Designing an antibody Fv against a ClpS core domain

The binder covers a surface made of two helical stretches and their neighboring loops, where aromatic side chains lie among acidic ones. This surface belongs to an adaptor protein ClpS core domain-containing protein from Marinilabiliales.

Target sequence: MFGSRDIRTDKEESDVISDLLNRKTLMLINDDFHTFDFVVDALVDVCEHEPDQAEQCAYITHYKGKCDVKKGKMSTIKPMRDRLAEKGLKVNIV

Starting antibody Fv: VH: QVQLVQSGAEVKKPGASVKVSCKGSGYTFKYSFIHWVRQAPGQRLEWIGEIFPLYATPRYNQKFKGRVTLTVDISASTAYMELSSLRSEDTAVYYCARSLIGGGPLDIWGQGTLVTVSS VL: DVVMTQSPLSLPVTPGEPASISCRSSQSLLASNGNTRLNWYLQKPGQSPQLLIYGVSYRYSGVPDRFSGSGSGTDFTLKISRVEAEDVGVYYCMQSVEVPFTFGQGTKVEIK

Co-folded model of the target and the binder:
């Protein structure tokens, strides 16, 4: 009988360790062009915010110039960044 | 379609208060800033303050310190400006105006409310 | 407070001629996001102010292309390439970078 390691198990464990070591933050940066409605809808759609979370982030972005909108591994964060940027929003990964 | 409609003209005596209403329609009221701006006869426009309806968060021109109160009733899509301890120099047309974004321009204005303060 | 200074305060024009209005601020109007928060309004006789230009140079919806804005930092200009009779009124610049938001004195444009 051929025994081999379960690669899915090793990969999952490696991903957990990598994510803990490489957490990233998706930052929304204030601009003077997108409305509150637009930002709220984008955060709900792309970042899966609850409506009141999206509202708070949009508000903080307005008054503080930027807001953390998601934290996680690069594999989760980069697609969100790309989708928000495609909508024309100013976003950074830090 | 998008409009701001203000309450009618007021005549007040010195020392009284006035409360002007501003009803918004045709847009999502809770997501837009409402600003208040006044214009005394022959004078420039003067910013009084703003309020963000969702959180009822006002910011004021310190010139009016303690005399102005901005409030909202989201269910009625209406903002209010109350000015107390009125003086003759408070005689002006009072405007409400909307901005869709913070620090953004005032894109829609109400028709104005004349407040006359006379003894 | 940011002081906004307009010149001229009175601007008589002949229809079809250009007009130019200067606005200067006592400090930079550049916001931390890289945008400059300078807006222009027209108040026609007996009317509420109306937005013409925002962010220095962006024409608001429905504003004719004879209106243009320019400038940076503390020095800004509104130009009307060919003044029409409907353009009469008082023009105001406004800053929205620092509370309290402030307006210039106004420039009265009238037909001579």
């Amino acid at each position: 009988m051929f025994g081999s390691r379960d690669i899915r198990t090793d990969k999952e464990e490696s991903d957990v360790i990598s994510d803990l070591l490489n957490r990233k933050t998706l930052m929304l940066i204030n601009d003077d062009f997108h409305t509150f409605d637009f930002v709220v809808d984008a955060l709900v759609d792309v970042c899966e915010h609850e409506p009141d979370q999206a509202e708070q982030c949009a508000y903080i972005t307005h008054y503080k110039g930027k807001c953390d909108v998601k934290k996680g591994k690069m594999s989760t964060i980069k697609p969100m960044r790309d989708r928000l940027a495609e909508k024309g929003l100013k976003v950074n990964i830090v | 379609q998008v409009q701001l409609v203000q309450s009618g003209a007021e005549v007040k005596k010195p020392g009284a208060s006035v409360k002007v209403s501003c009803k918004g329609s045709g847009y999502t009221f809770k997501y837009s800033f409402i600003h208040w701006v006044r214009q005394a006869p022959g004078q420039r426009l003067e910013w009084i303050g703003e309020i963000f309806p969702l959180y009822a968060t006002p910011r004021y021109n310190q010139k009016f310190k303690g005399r102005v109160t901005l409030t909202v009733d989201i269910s009625a899509s209406t903002a209010y400006m109350e000015l107390s301890s009125l003086r003759s120099e408070d005689t002006a047309v009072y405007y409400c105006a909307r901005s869709l974004i913070g620090g953004g321009p005032l894109d829609i204005w109400g028709q104005g409310t004349l407040v006359t303060v006379s003894s | 407070d940011v002081v906004m200074t307009q010149s001229p305060l009175s601007l008589p024009v002949t229809p079809g001629e250009p007009a130019s209005i200067s606005c200067r601020s006592s400090q930079s109007l550049l916001a931390s996001n890289g945008n400059t928060r300078l807006n222009w309004y027209l108040q026609k006789p007996g009317q509420s102010p109306q937005l013409l230009i925002y962010g220095v140079s962006y024409r608001y919806s429905g504003v004719p292309d004879r209106f243009s804005g320019s400038g940076s930092g503390t020095d800004f200009t509104l130009k009307i390439s060919r003044v029409e009779a409907e353009d009469v009124g008082v023009y105001y610049c406004m800053q929205s970078v620092e509370v309290p938001f402030t307006f210039g004195q106004g420039t009265k444009v009238e037909i001579k």

Numbering is sequential along each chain and follows no antibody scheme. Binder residues are marked heavy or light. All structures and changes in binding described here are predictions of a computational model, not experimental observations.

At the start, heavy CDR-H1 and CDR-H2 lie against the helices, around target F36, E55, Y59 and Y63. CDR-H3 and the light chain meet the loop carrying target D32 and F33. Each step is made from, and compared with, the best design so far, called the reference.

Step 1 is heavy S99E, and the modelled interaction gets stronger. The serine, in CDR-H3, has no lasting contact, while the longer glutamate just reaches target H62. Elsewhere, light N35 comes against target F33, and heavy L100 eases away from target T35. An acid may suit the nearby histidine, but so faint a contact explains little. This design becomes the reference.

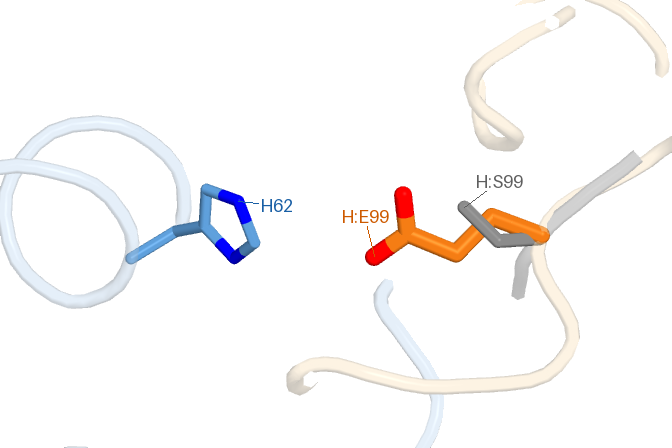
Heavy S99E beside target H62, with the old side chain in gray, the new one in orange and the target in blue. Each close-up shows one of several predicted models, with close polar atoms joined by dashes; some don't hold up in repeat predictions, and the text doesn't count them.

In step 2, heavy Y55S is predicted to bind more weakly. The CDR-H2 tyrosine lies against target Y59 and hydrogen bonds to the backbone of target Q56. Serine keeps the first contact but loses the bond, probably because its hydroxyl cannot reach as far. The tyrosine stays.

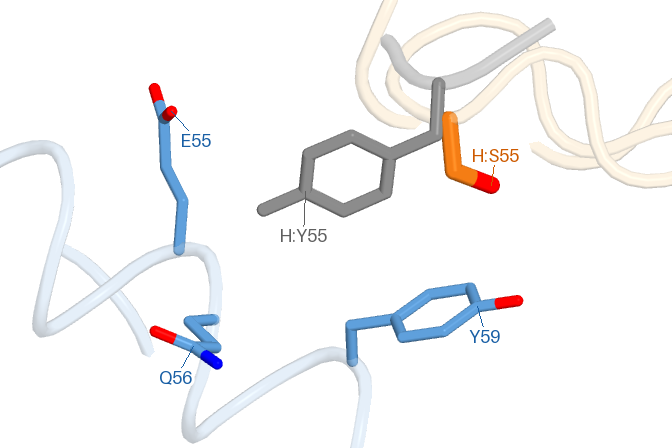
Heavy Y55S with target E55, Q56 and Y59.

Step 3, heavy Y31K/F33T, makes the modelled interaction much weaker. In the reference, these CDR-H1 rings cover a broad area: heavy Y31 rests on target F36, D37, V40 and E55 and hydrogen bonds to that glutamate, while heavy F33 meets target H62 and Y63. The variant cannot be placed reliably, so its contacts are unknown. Lost aromatic packing is a plausible cause, and the pair is dropped.

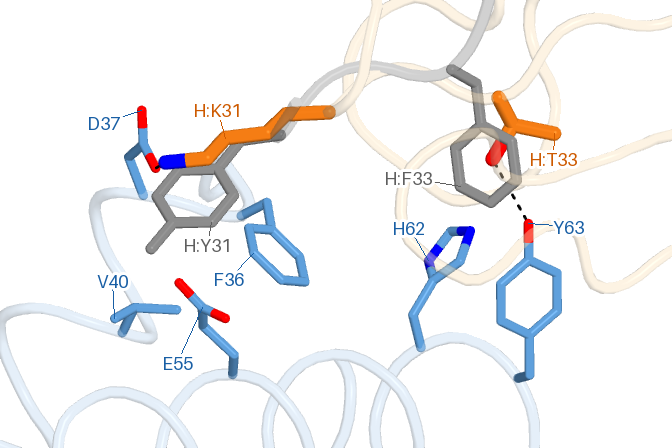
Heavy Y31K/F33T with target F36, D37, V40, E55, H62 and Y63.

With heavy Y31R/L54N in step 4, the design is predicted to bind far more weakly and is set aside. It gives up the same tyrosine, along with a CDR-H2 leucine that leans on target E55, and again no dependable pose emerges. A positive charge near target D37 and E55 looks attractive, but in these pairs it appears not to repay the lost packing.

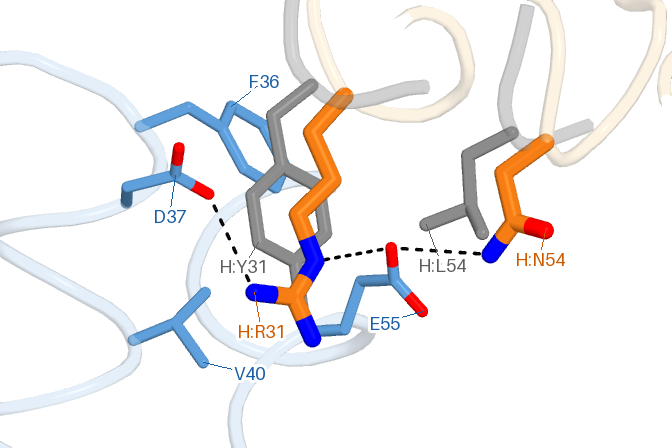
Heavy Y31R/L54N near target F36, D37, V40 and E55.

Step 5 combines heavy K30N with light N33K, and the modelled interaction weakens. The neutral asparagine in CDR-H1 loses the salt bridge to target E55. In CDR-L1, the new lysine trades a hydrogen bond to target D32 for packing on target I29 and a backbone hydrogen bond with target K90. Either loss could matter, and the reference stands.

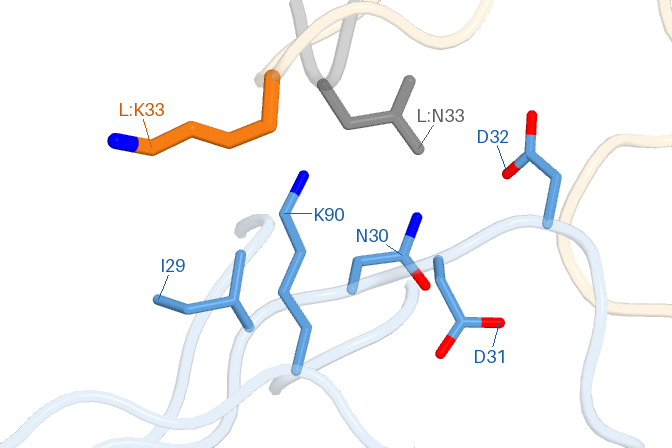
Light N33K among target I29, N30, D32 and K90.

Step 6, heavy F52L with light N33K, is predicted to bind much more weakly. Leucine in CDR-H2 still touches target F36 and Y59, as phenylalanine does. The lysine again lacks the bond to target D32, this time lying against target G65. Heavy T57 also loses its hydrogen bond to target Y59, and light Y54 its contact with target F33. The cost cannot be assigned to one substitution, and neither is kept.

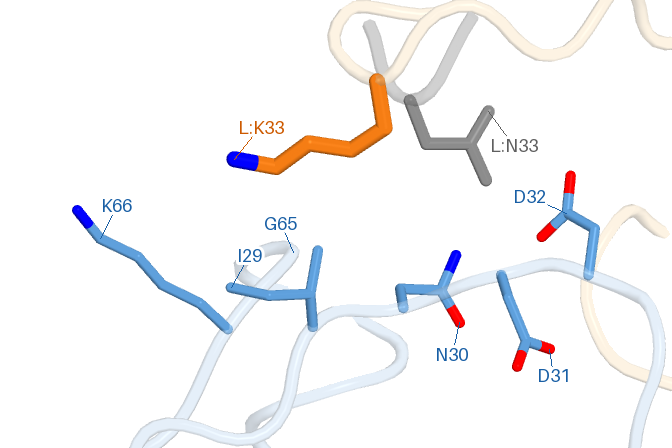
Light N33K with target N30, D32, G65 and K66.

In step 7, heavy F33I with light Y58N leaves predicted binding about the same. Isoleucine keeps the contact with target H62 but not target Y63, and the CDR-L2 asparagine only grazes target F33, where tyrosine packs. Neither binder ring seems essential. The reference is unchanged.

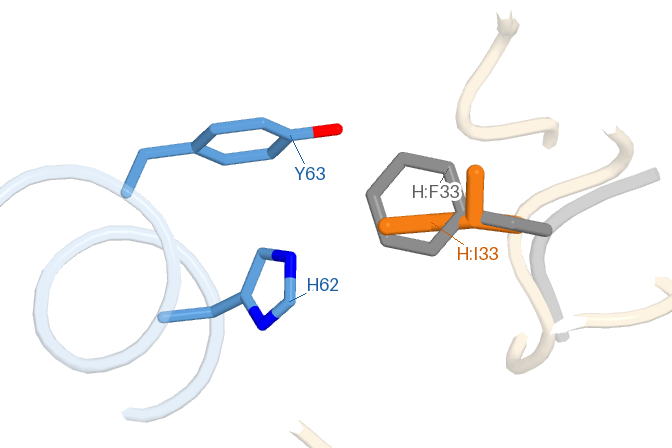
Heavy F33I next to target H62 and Y63.

Step 8 tries heavy Y31F/I101V, and the modelled interaction holds about level. Phenylalanine loses the hydrogen bond to target E55 and the contact with target V40, but still covers target F36, D37 and E55. Valine in CDR-H3 stays on target D32 and F33 and adds target H34 and T35. Unless these effects offset each other, the ring of heavy Y31 matters more than its hydroxyl. The pair is not carried forward.

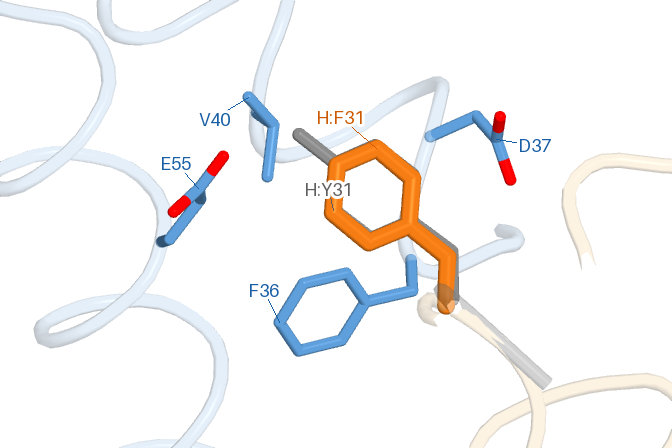
Heavy Y31F with target F36, D37, V40 and E55.

Heavy Y55Q/R59L, step 9, is predicted to bind far more weakly. Of these CDR-H2 residues, the tyrosine engages target Q56 and Y59, while the arginine only brushes target Y63. The variant has no trustworthy pose and is discarded. Step 2 makes the tyrosine a likely contributor, though the arginine may matter too.

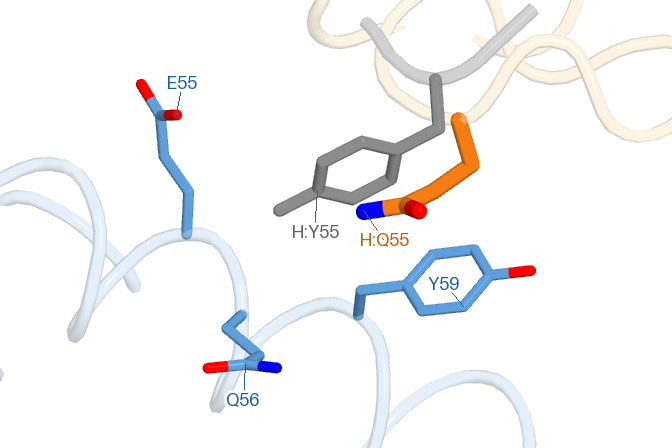
Heavy Y55Q beside target E55, Q56 and Y59.

Step 10 is heavy E99S/I101T, and the modelled interaction gets weaker. The returning serine loses touch with target H62. Threonine packs against target D32 and H62, leaving target F33, and light N33 loses its hydrogen bond to target D32. The result agrees with step 1, although a more polar heavy 101 may add to the cost. The reference stays.

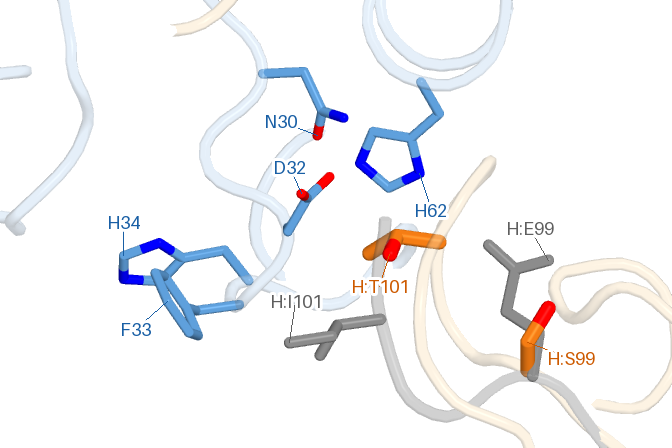
Heavy E99S/I101T with target D32, F33, H34 and H62, the old binder overlaid on the new pose.

In step 11, heavy F33I/L100I is predicted to bind more tightly. Heavy I33 again keeps target H62 and releases target Y63, which heavy F52 now picks up. Heavy 100, in CDR-H3, only skims target T35 with either side chain. The branched residues may let the loops settle better, but the contacts give no clear explanation. Both substitutions enter the reference.

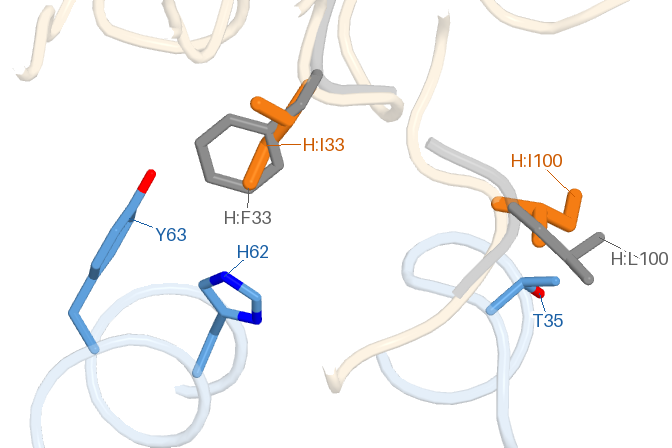
Heavy F33I/L100I with target T35, H62 and Y63.

Step 12 brings heavy F52P/G102M, and the modelled interaction gets stronger. Glycine in CDR-H3 makes only glancing contacts, whereas methionine packs among target T35, F36, V39, T61 and H62. It also forms backbone hydrogen bonds with target N30 and H62, and pairs main chain to main chain with target H34. Proline keeps target Y59 but gives up target F36 and Y63.

The neighbors adjust as well. Heavy K30 and S32 gain backbone hydrogen bonds to target Y59, heavy I33 takes over target F36 from heavy Y31 and L54, and heavy T28 loses its bond to target D37. A flexible nonpolar side chain filling space between the helices is the likeliest source of the gain, but it is not tested alone. The pair is carried forward.

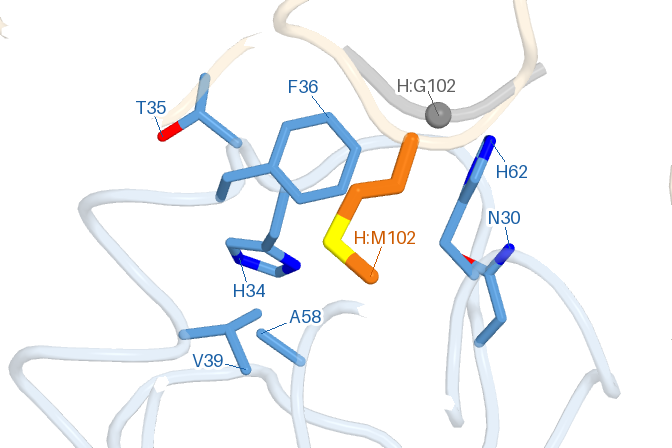
Heavy G102M among target N30, H34, T35, F36, V39, A58 and H62.

With heavy I33A/Y55W in step 13, predicted binding becomes much weaker. The isoleucine by now touches target F36, Y59, H62 and Y63, while alanine scarcely reaches the last of these. Tryptophan spreads over target E55, Q56 and Y59 but lacks the tyrosine's bond to the target backbone, and heavy S32 loses its bond to target Y59. Added bulk at one site apparently cannot cover these losses, so the reference holds.

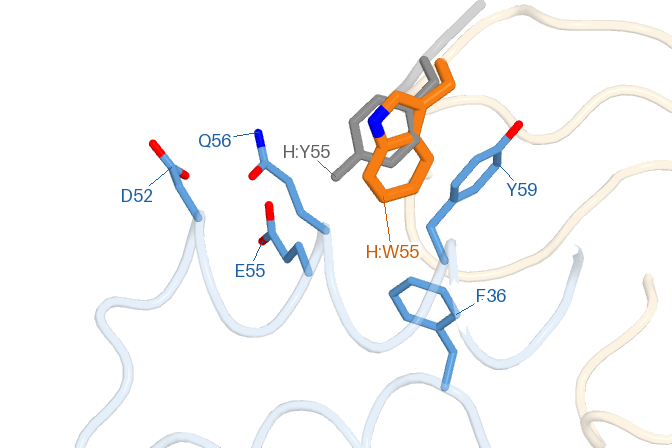
Heavy Y55W with target F36, D52, E55, Q56 and Y59.

Step 14, light R37Q, is predicted to bind much more weakly. The CDR-L1 arginine lies against target D32 and forms a salt bridge with it, while the shorter, neutral glutamine hardly makes contact. As the only substitution, it points directly to the value of this charge pair. The arginine stays.

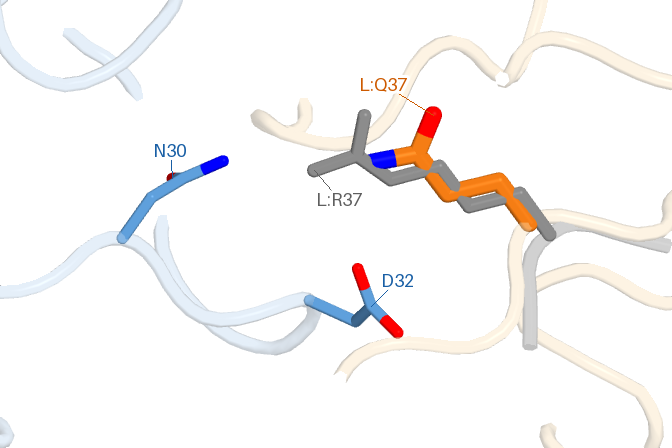
Light R37Q beside target N30 and D32.

Step 15 joins heavy E99M to light N33H, and the modelled interaction strengthens. The glutamate at this stage hydrogen bonds to target H62, whereas methionine sits loosely by target F36 and H62. Histidine gives up the asparagine's bond to the target N30 backbone, but keeps the one to target D32 and packs on target N30, D32 and G65. Nearby, heavy M102 reaches target A58, and heavy G103 gains a backbone hydrogen bond to target H62. The gain may come from the histidine ring, a better seated CDR-H3, or both. This becomes the reference.

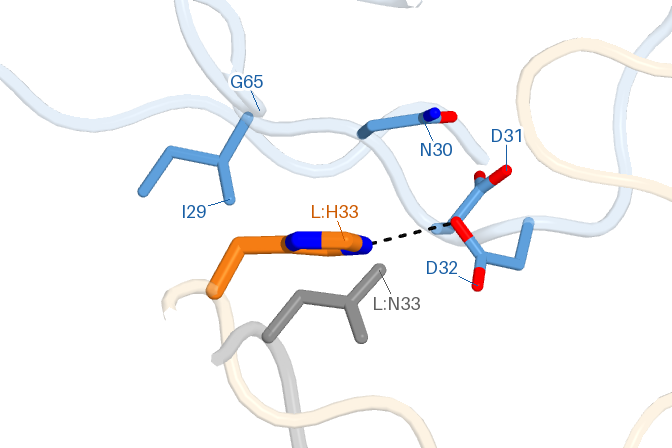
Light N33H with target N30, D31, D32 and G65.

In step 16, light Y58V makes no real difference to predicted binding. The tyrosine is only just in touch with target F33, and valine has no stable contact. Light H33 also stops packing on target D32. As step 7 suggests, light 58 appears peripheral, and the reference is retained.

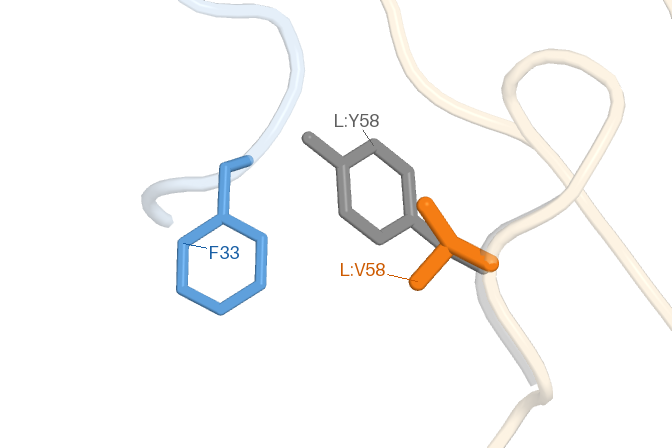
Light Y58V near target F33.

Step 17 is heavy I33V, and the modelled interaction stays about as strong. Valine, shorter by one carbon, keeps target F36 but lets go of target Y59 and H62. A branched nonpolar side chain on that phenylalanine may be enough. The reference keeps isoleucine.

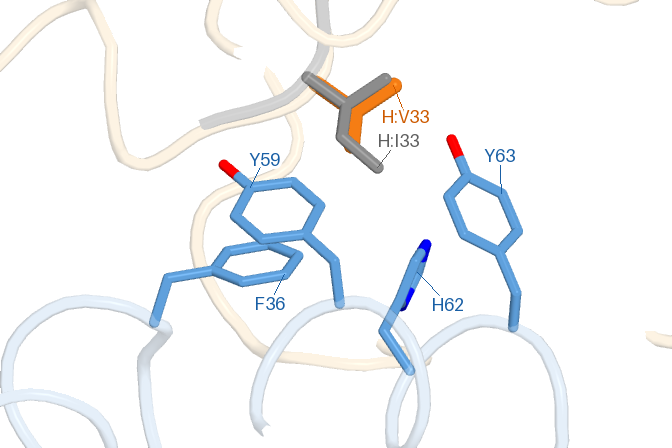
Heavy I33V with target F36, Y59, H62 and Y63.

The best design overall comes from step 15 and is predicted to bind far more tightly than the start, with a confidently modelled interface. It carries heavy F33I/F52P/S99M/L100I/G102M and light N33H.

Final sequence: VH: QVQLVQSGAEVKKPGASVKVSCKGSGYTFKYSIIHWVRQAPGQRLEWIGEIPPLYATPRYNQKFKGRVTLTVDISASTAYMELSSLRSEDTAVYYCARMIIMGGPLDIWGQGTLVTVSS VL: DVVMTQSPLSLPVTPGEPASISCRSSQSLLASHGNTRLNWYLQKPGQSPQLLIYGVSYRYSGVPDRFSGSGSGTDFTLKISRVEAEDVGVYYCMQSVEVPFTFGQGTKVEIK

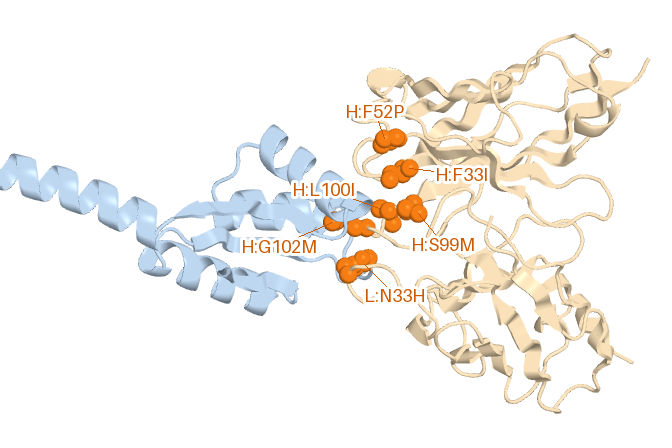
The whole final complex, with the target pale blue, the binder pale orange and the side chains that differ from the start as orange spheres.

For this target, the predictions favor a nonpolar center flanked by specific polar contacts. In the center, they favor methionine at heavy 102, reaching between target F36 and H62, in the company of proline at heavy 52 and isoleucine or valine at heavy 33. At target D32, they favor arginine at light 37, which has the clearest single-substitution support, and a hydrogen-bonding partner such as histidine at light 33. Along target E55, Q56 and Y59, they favor lysine at heavy 30, an aromatic ring at heavy 31 and tyrosine at heavy 55. Light 58 tolerates change.

The predictions argue against removing the charge at light 37 or replacing the tyrosine at heavy 55. With less certainty, because these substitutions come only in pairs, they also argue against a basic residue at heavy 31, alanine or threonine at heavy 33, and lysine at light 33.